The target is a SnoaL-like protein from Bacillales. Its binding site combines helices and strands, with aromatic and aliphatic side chains set among polar ones, and the binder that addresses it is a nanobody. All structures and outcomes described here are predictions from a structural model, plausible but unverified by experiment.

Target sequence: MNNNQELLIWMNKMAVIETVSKFAYYADSREWESLQQLFTEEVTVDYTSLAGGEPITIPASMLMDNWKQSLTPLKATQHLISNHIVDFENEDRAVCRAYFQAQHDFPNSFGGSQWTLGGKYLFRFVKEHDQWKITELVMTAVWASGNQNIMNLASQHN

Starting nanobody: QVQLVESGGGLVQAGGSLRLSCAASGSLVGILAKGWYRQAPGKERELVAAIAYNGSTNYADSVKGRFTISRDNAKNTVYLQMNSLKPEDTAVYYCNFEKVTISLESMEFYDYWGKGTPVTVSS

Computed backbone of the complex, before any changes:
């Protein structure tokens, strides 16, 4: 591997990692249009470690509508992503594995206001028009703390 | 919550036609599929026809070529055109919507059902 190929690999690794950072930042900032642009037109979502069942493939716009509806009632969310490991399957496909901690805040009169989920993400990417886009999101829940019922209370607030 | 209201059922002679309609209201974010099921007395409910969010259709073998599912997304309505009806098509017909709700930390699947519309095909 020559120096130019090594530099290109490093640039692509940083671009993938930044896309993962934007994913969390845009979701927590409720920047739905910017968030949608990080995804391919259709995206596979795999939450089966928590929900069971099978992964689903849906339009990114449908995923944004879902996230907008579920997250907007929460006072705040913060997804911190770390320990990134990027692997390239070829010039146009990549995988990023990472840890996350997701904090949720919803003040209410029934109990505690905070819910934290810790776990792992696996993001699959395809390169489209010189941009790395997320084509699959796998979430694995590992631990949780606080009042998970705030998620249910927030969904009823609408 | 999703509310489904069927209409268009009734009594028809064998060989005739009916068109069922299902109007949907409520929270329609994340609808994966819309469909028609039927249940004859003493039998289990069975799939008749379904249409996915992407327009793909699926039909029970017993109705292929005779029934057509369609939709009008602007009116949140799904239709079942039933032609060449037979006495064995007699059943209560139910509308079903499949919905997914996705947060960043959860995914839940829901089925919503109408109250049903009876169809009787006389010989």
């Amino acid at each position: 591997m020559n120096n130019n190929q090594e530099l290109l690999i490093w640039m692509n690794k940083m671009a993938v990692i930044e896309t993962v950072s934007k994913f969390a930042y845009y979701a927590d900032s409720r920047e739905w249009e910017s968030l949608q642009q990080l995804f391919t037109e259709e995206v596979t979502v795999d939450y089966t470690s928590l929900a069971g069942g099978e992964p689903i493939t849906i339009p990114a716009s449908m995923l944004m509508d879902n996230w907008k509806q579920s997250l907007t009632p929460l006072k705040a969310t913060q997804h911190l992503i770390s320990n990134h490991i990027v692997d390239f399957e070829n010039e146009d496909r990549a995988v990023c594995r990472a840890y996350f901690q997701a904090q949720h805040d919803f003040p209410n009169s029934f109990g505690g206001s905070q819910w934290t989920l810790g776990g792992k993400y696996l993001f699959r990417f395809v390169k489209e028009h010189d941009q790395w886009k997320i084509t699959e999101l796998v979430m694995t829940a590992v631990w949780a703390s606080g009042n998970q019922n705030i998620m249910n209370l927030a969904s009823q607030h609408n | 919550q999703v509310q489904l209201v069927e209409s268009g059922g009734g009594l028809v002679q064998a060989g005739g036609s009916l068109r069922l309609s299902c109007a949907a209201s409520g929270s329609l974010v994340g609808i994966l599929a819309k469909g028609w099921y039927r249940q004859a007395p003493g039998k289990e409910r069975e799939l008749v026809a379904a249409i996915a969010y992407n327009g793909s259709t699926n039909y029970a073998d017993s109705v292929k070529g005779r029934f057509t599912i369609s939709r009008d997304n602007a009116k949140n309505t799904v239709y079942l055109q039933m032609n060449s009806l037979k006495p064995e098509d007699t059943a209560v017909y139910y509308c079903n919507f499949e919905k997914v709700t996705i947060s960043l930390e959860s995914m839940e699947f829901y089925d919503y059902w109408g109250k049903g519309t009876p169809v009787t095909v006389s010989s």

Residues are numbered sequentially along each chain, without an antibody numbering scheme. At the outset, the nanobody's CDR1 meets target D65, N66 and Q69, its CDR2 lies against T57, P59 and M62, and its CDR3 runs past Y47 and W67 toward H79. Each variant is built on, and compared with, the best design so far, called the template.

With T101R and L104G installed in CDR3, the nanobody is predicted to be an equivalent binder. L104 packs against target F23, W67, L71 and H79 and makes a backbone hydrogen bond to Y47. Glycine keeps only glancing contacts, and binder S103 also loses its bond to Y47. R101 merely brushes target N66, N152 and S155, so the contacts do not explain why these losses are tolerated. Neither edit is kept.

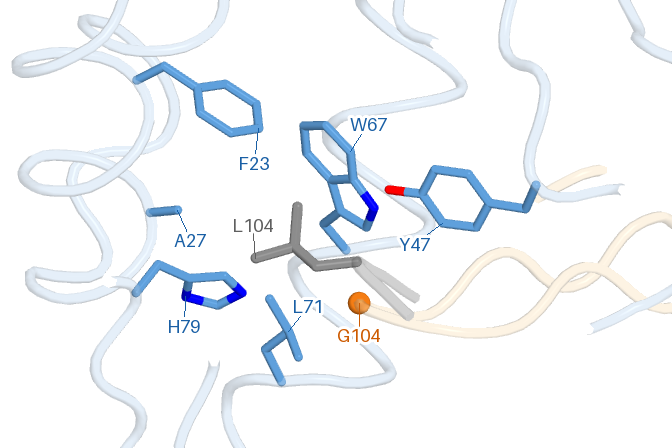
L104G amid target F23, Y47, W67, L71 and H79, with the old side chain in gray, the new in orange and the target's residues in blue. In every panel, a dashed line is a polar contact in that particular model; some don't hold up in repeat predictions, and the text doesn't count them.

When Y53W is introduced into CDR2, predicted binding improves. Tryptophan preserves the tyrosine's hydrogen bond to the backbone of target T57 and its packing on P59 and M62, while also reaching E42 and I58. The larger ring probably covers more of this largely nonpolar patch without sacrificing the polar anchor. This variant becomes the template.

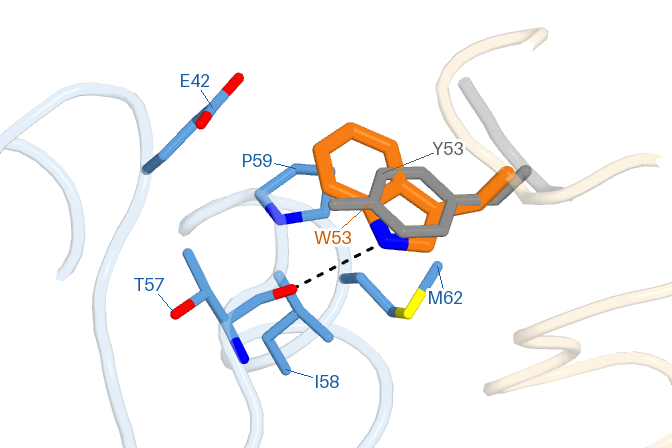
Y53W beside target E42, T57, I58, P59 and M62.

For the variant combining S103F and L104G, computed affinity is far lower than the template's. The original residues supply backbone hydrogen bonds to target Y47 and W67, along with the leucine's packing. The model cannot place the variant reliably, so what replaces those contacts is unknown.

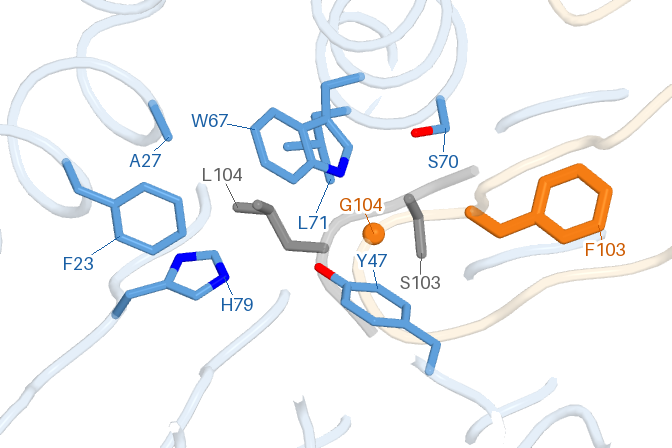
S103F and L104G near target Y47, W67, S70, L71 and H79.

The predicted effect of T101R with S106N is neutral. The arginine again only skims the target, here at N66, S70 and S155. N106 packs on target L50, which serine hardly reaches, but the pair brings no clear advantage and the template stands.

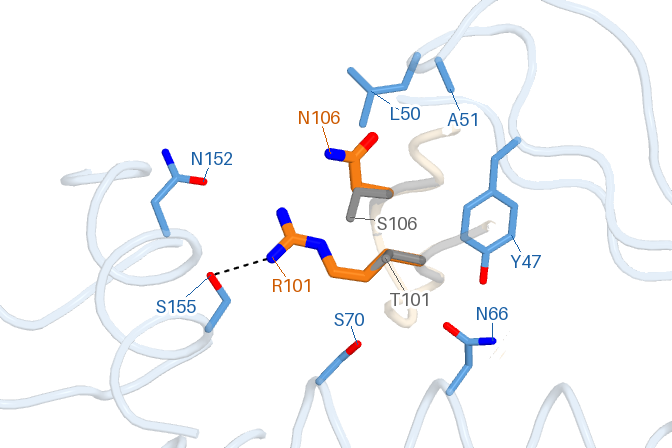
T101R and S106N with target L50, N66, S70 and S155.

Relative to the template, S103F alone makes the nanobody a poorer predicted binder. The ring packs on target S70 and M151, and the backbone bond to W67 survives, but the one to Y47 is lost. Although neighbouring residues gain contacts, binder E105 gives up its packing on target H79, A102 and H104. In this setting, the ring may cost more elsewhere in the loop than it earns.

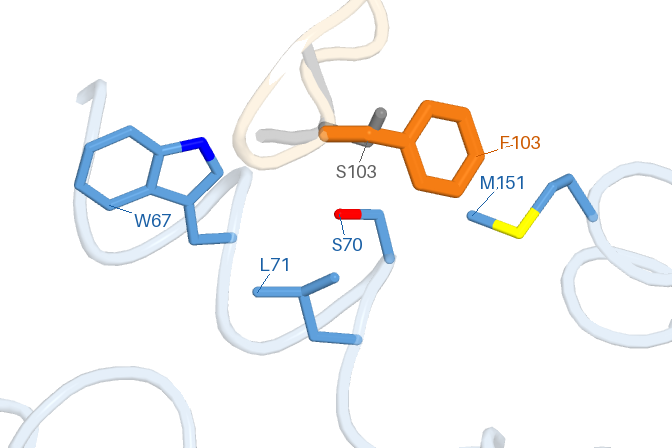
S103F next to target W67, S70, L71 and M151.

Pairing S103F with S106N gives a variant expected to be indistinguishable from the template. F103 still packs on target S70 and M151, now with both backbone bonds intact, and N106 rests on L50. Binder E105 loses only its packing on target H104. Since the asparagine is the sole difference from the previous variant, it appears to offset the phenylalanine's penalty, perhaps by steadying the loop. The template is unchanged.

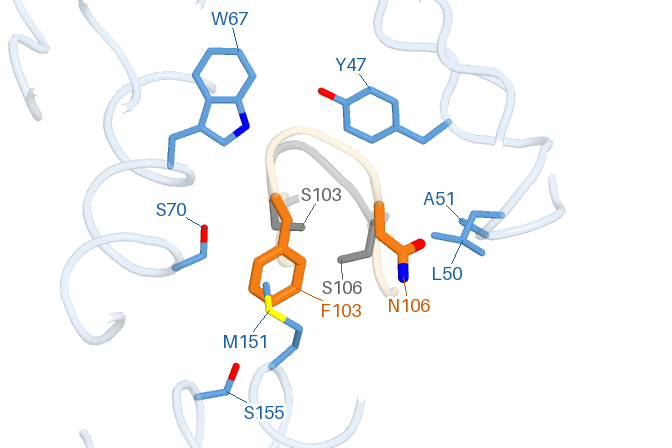
S103F and S106N among target Y47, L50, W67, S70 and M151.

With I102L and M107Q in CDR3, the model predicts an inferior binder. L102 retains backbone bonds to target N66 and S70 but exchanges L63 for Y47 and I56. Q107 stays on target Y47 and bonds to the backbone of E54, while losing the methionine's packing on I56. Either change in nonpolar fit could be responsible.

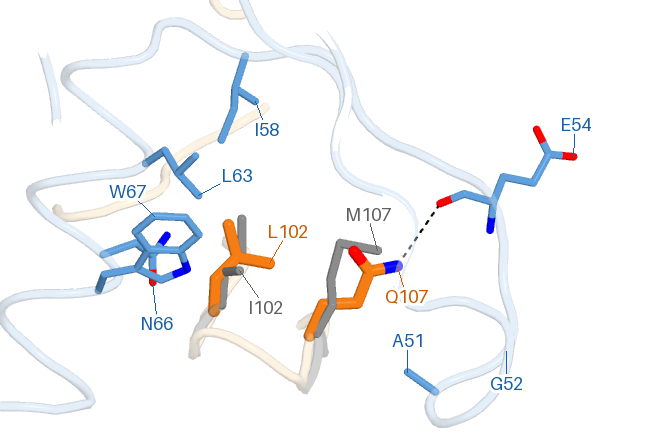
I102L and M107Q near target E54, I58, L63, N66 and W67.

When V29F in CDR1 is introduced together with V100D, T101D and I102V, modelled binding declines sharply. In the template, V29 lies on target D65, N66 and Q69, V100 on I56, and I102 on L63 and N66, while T101 is peripheral. No dependable complex emerges. Placing a carboxylate against target I56 is a plausible liability, but the edits cannot be separated.

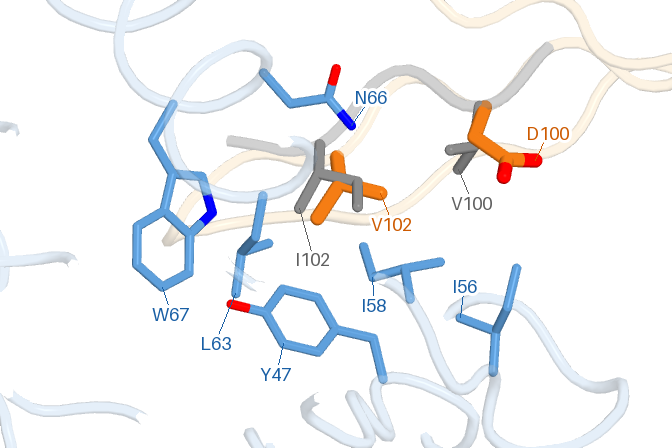
V100D and I102V with target Y47, I56, L63, N66 and W67.

For L32I in CDR1 combined with I102P, L104Y and S106T, predicted affinity is much lower, and the binding mode is unresolved. Binder L32 and S106 make only light contact in the template, whereas I102 and L104 are closely engaged. Proline removes a backbone hydrogen-bond donor, and tyrosine may crowd target F23 and W67, though neither explanation is tested alone.

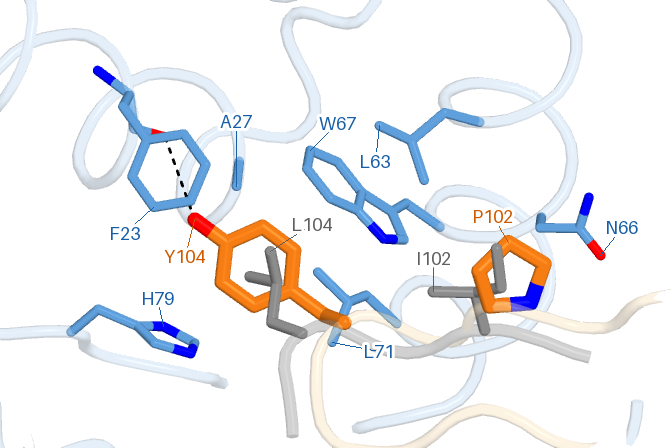
I102P and L104Y near target F23, L63, N66, W67 and H79.

The computed effect of G30A with L104I is strongly negative, and again the nanobody finds no convincing position. G30, in CDR1, grazes target M62 and N66, where even a methyl group might be awkward. Isoleucine branches closer to the backbone than leucine and might fit poorly beside target W67 and L71. Either could account for the result.

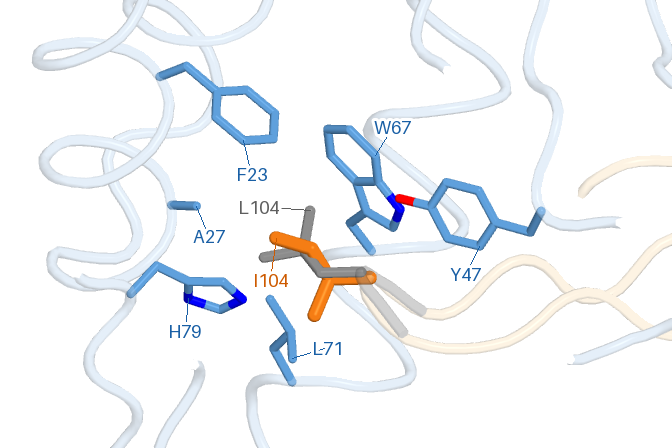
L104I amid target F23, Y47, W67, L71 and H79.

Relative to the template, T101A, S103F, L104G and S106N together make a better predicted binder. A101 packs on target H157 and N106 on L50, while F103 and G104 touch only lightly, giving up the earlier backbone bonds and leucine packing. Binder V100 gains a backbone bond to target N66. E105 trades its bond to target H104 and its packing on H79 and A102 for a bond to Y121 and packing on M139.

The benefit may come from this reseating of the loop. S103F and L104G fare very badly as a pair, so their effect evidently depends on their neighbours. All four edits enter the template.

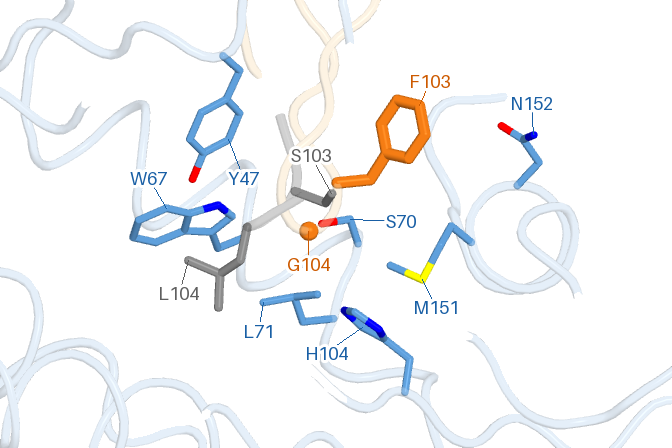
S103F and L104G with target Y47, W67, S70, M151 and N152.

Adding A33R in CDR1 and A101R in CDR3 gives a variant expected to bind more tightly. Position 33 has no steady target contact before or after. R101 replaces the alanine's packing on target H157 with hydrogen bonds to N152, S155 and the backbone of M151, neutral acceptors well suited to a guanidinium group. Arginine only brushes this region in earlier variants, so the remodelled loop may aim it better. Both edits are carried forward, although their shares of the gain are unresolved.

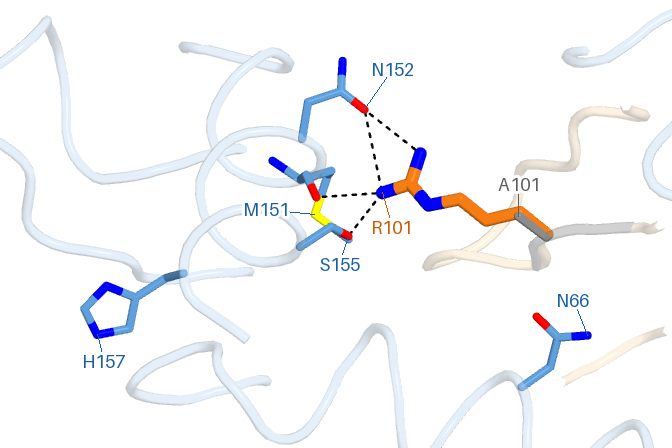
A101R beside target M151, N152, S155 and H157.

With G30S, V100A, F103E and E105A installed, the nanobody is predicted to be a far inferior binder, with no trustworthy docking geometry. The edits enlarge the CDR1 glycine, shorten the valine on target I56, put a charge where the ring meets M151, and remove the carboxylate bonded to H79 and Y121. Any of these could contribute.

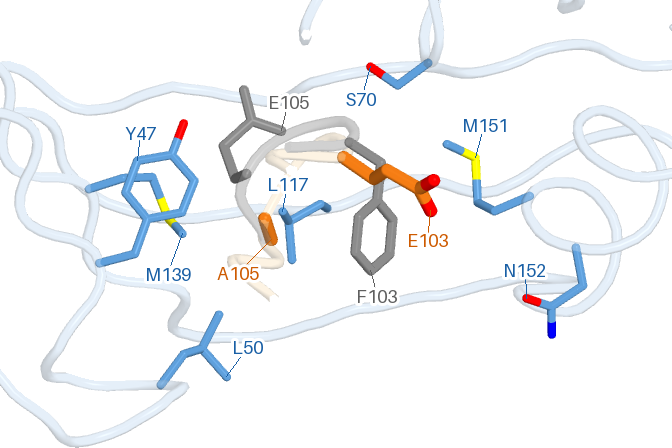
F103E and E105A near target S70, L117, M139 and M151.

When I102L is introduced alone, predicted binding falls steeply. In this template, isoleucine packs on target Y47, L63, N66 and W67. Leucine keeps the backbone bonds but loses L63 and W67. Binder R101 also loses its bonds to target M151 and N152, and M107 its packing on V45. The side chains are isomers, which suggests that branching shape matters here and that a poor fit disturbs the neighbours. Isoleucine stays.

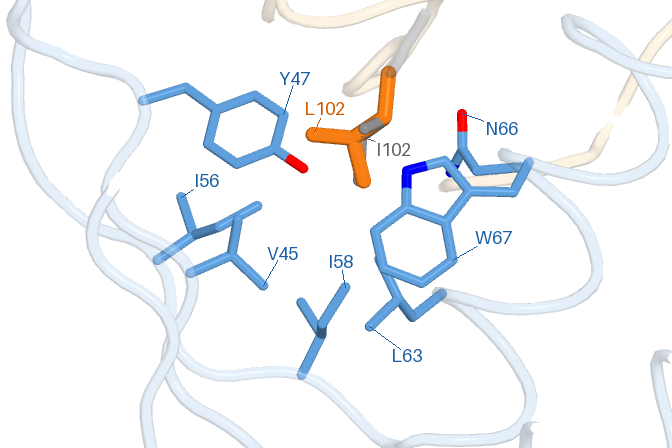
I102L among target V45, Y47, L63, N66 and W67.

For R101S, computed affinity is much lower than the template's. Serine only grazes target N66 and forms none of the arginine's bonds to M151, N152 and S155. Binder V100 also loses its bond to target N66, and E105 its packing on target F100. This single edit supports a real role for the arginine's reach and hydrogen bonding in the present template, and R101 is retained.

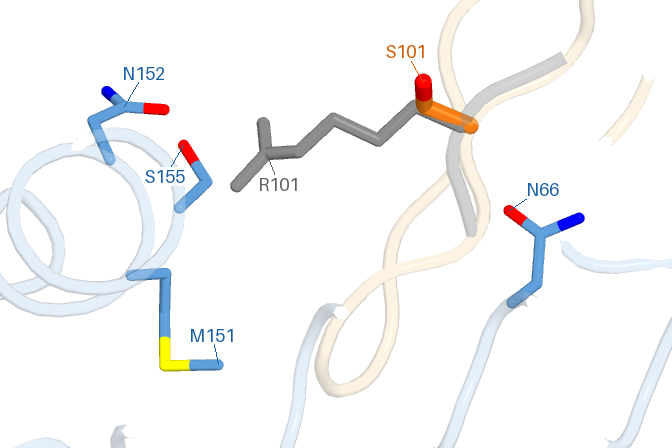
R101S with target N66, M151, N152 and S155.

The predicted effect of E105M is strongly negative. Glutamate bonds to target H79 and Y121 while packing on F100, L117 and M139. Methionine instead lies against target L50, W115 and L117, without those bonds, and binder V100 and R101 lose hydrogen bonds too. Despite its greasy lining, this recess seems to need a polar tip, so the glutamate remains.

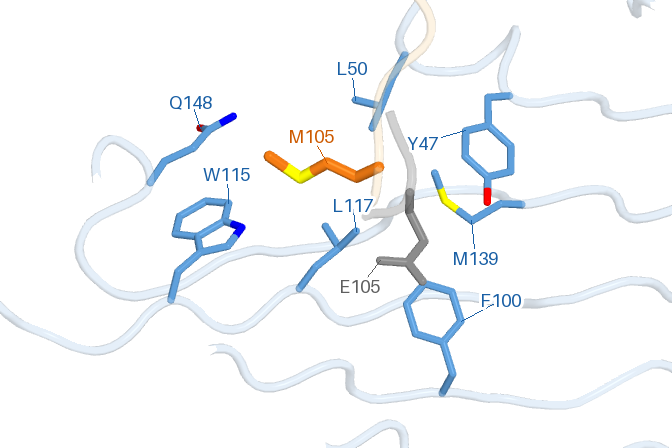
E105M near target L50, F100, W115, L117 and M139.

The best design overall is the template reached with A33R and A101R. It differs from the start by A33R, Y53W, T101R, S103F, L104G and S106N, and is predicted to bind far better, with a confidently modelled interface.

Final nanobody: QVQLVESGGGLVQAGGSLRLSCAASGSLVGILRKGWYRQAPGKERELVAAIAWNGSTNYADSVKGRFTISRDNAKNTVYLQMNSLKPEDTAVYYCNFEKVRIFGENMEFYDYWGKGTPVTVSS

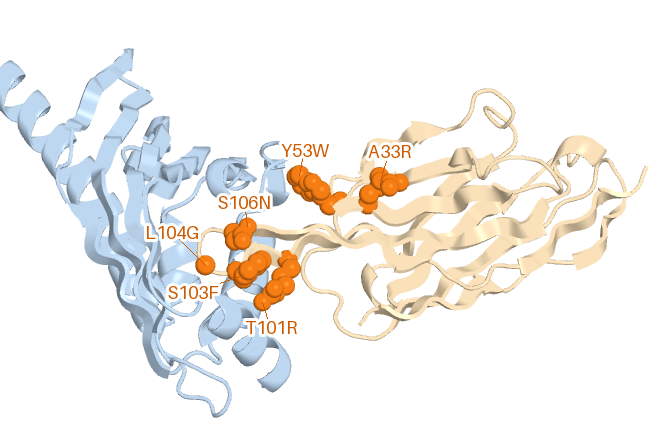
The whole final complex, with the target in pale blue, the binder in pale orange and the side chains that differ from the start as orange spheres.

The predictions favor a binder whose CDR3 combines closely fitted nonpolar groups with well-placed polar ones. Position 101 wants arginine, able to reach target M151, N152 and S155. Position 102 wants isoleucine against target Y47, L63 and W67, and position 105 wants glutamate bonded to target H79 and Y121. In CDR2, the broad ring of tryptophan is preferred at position 53, over target I58, P59 and M62.

Binder F103, G104 and N106 are favored as a set, within the remodelled loop. Supporting contacts come from binder S27, V29 and L32 on the target's M62 to Q69 stretch, and from the nonpolar V100, M107 and F109 around target I56. The predictions argue against leucine at 102, serine at 101, methionine at 105, and phenylalanine at 103 without its accompanying edits. They also counsel caution in enlarging G30 or adding acidic groups at 100, 101 and 103, although those changes appear only in combinations.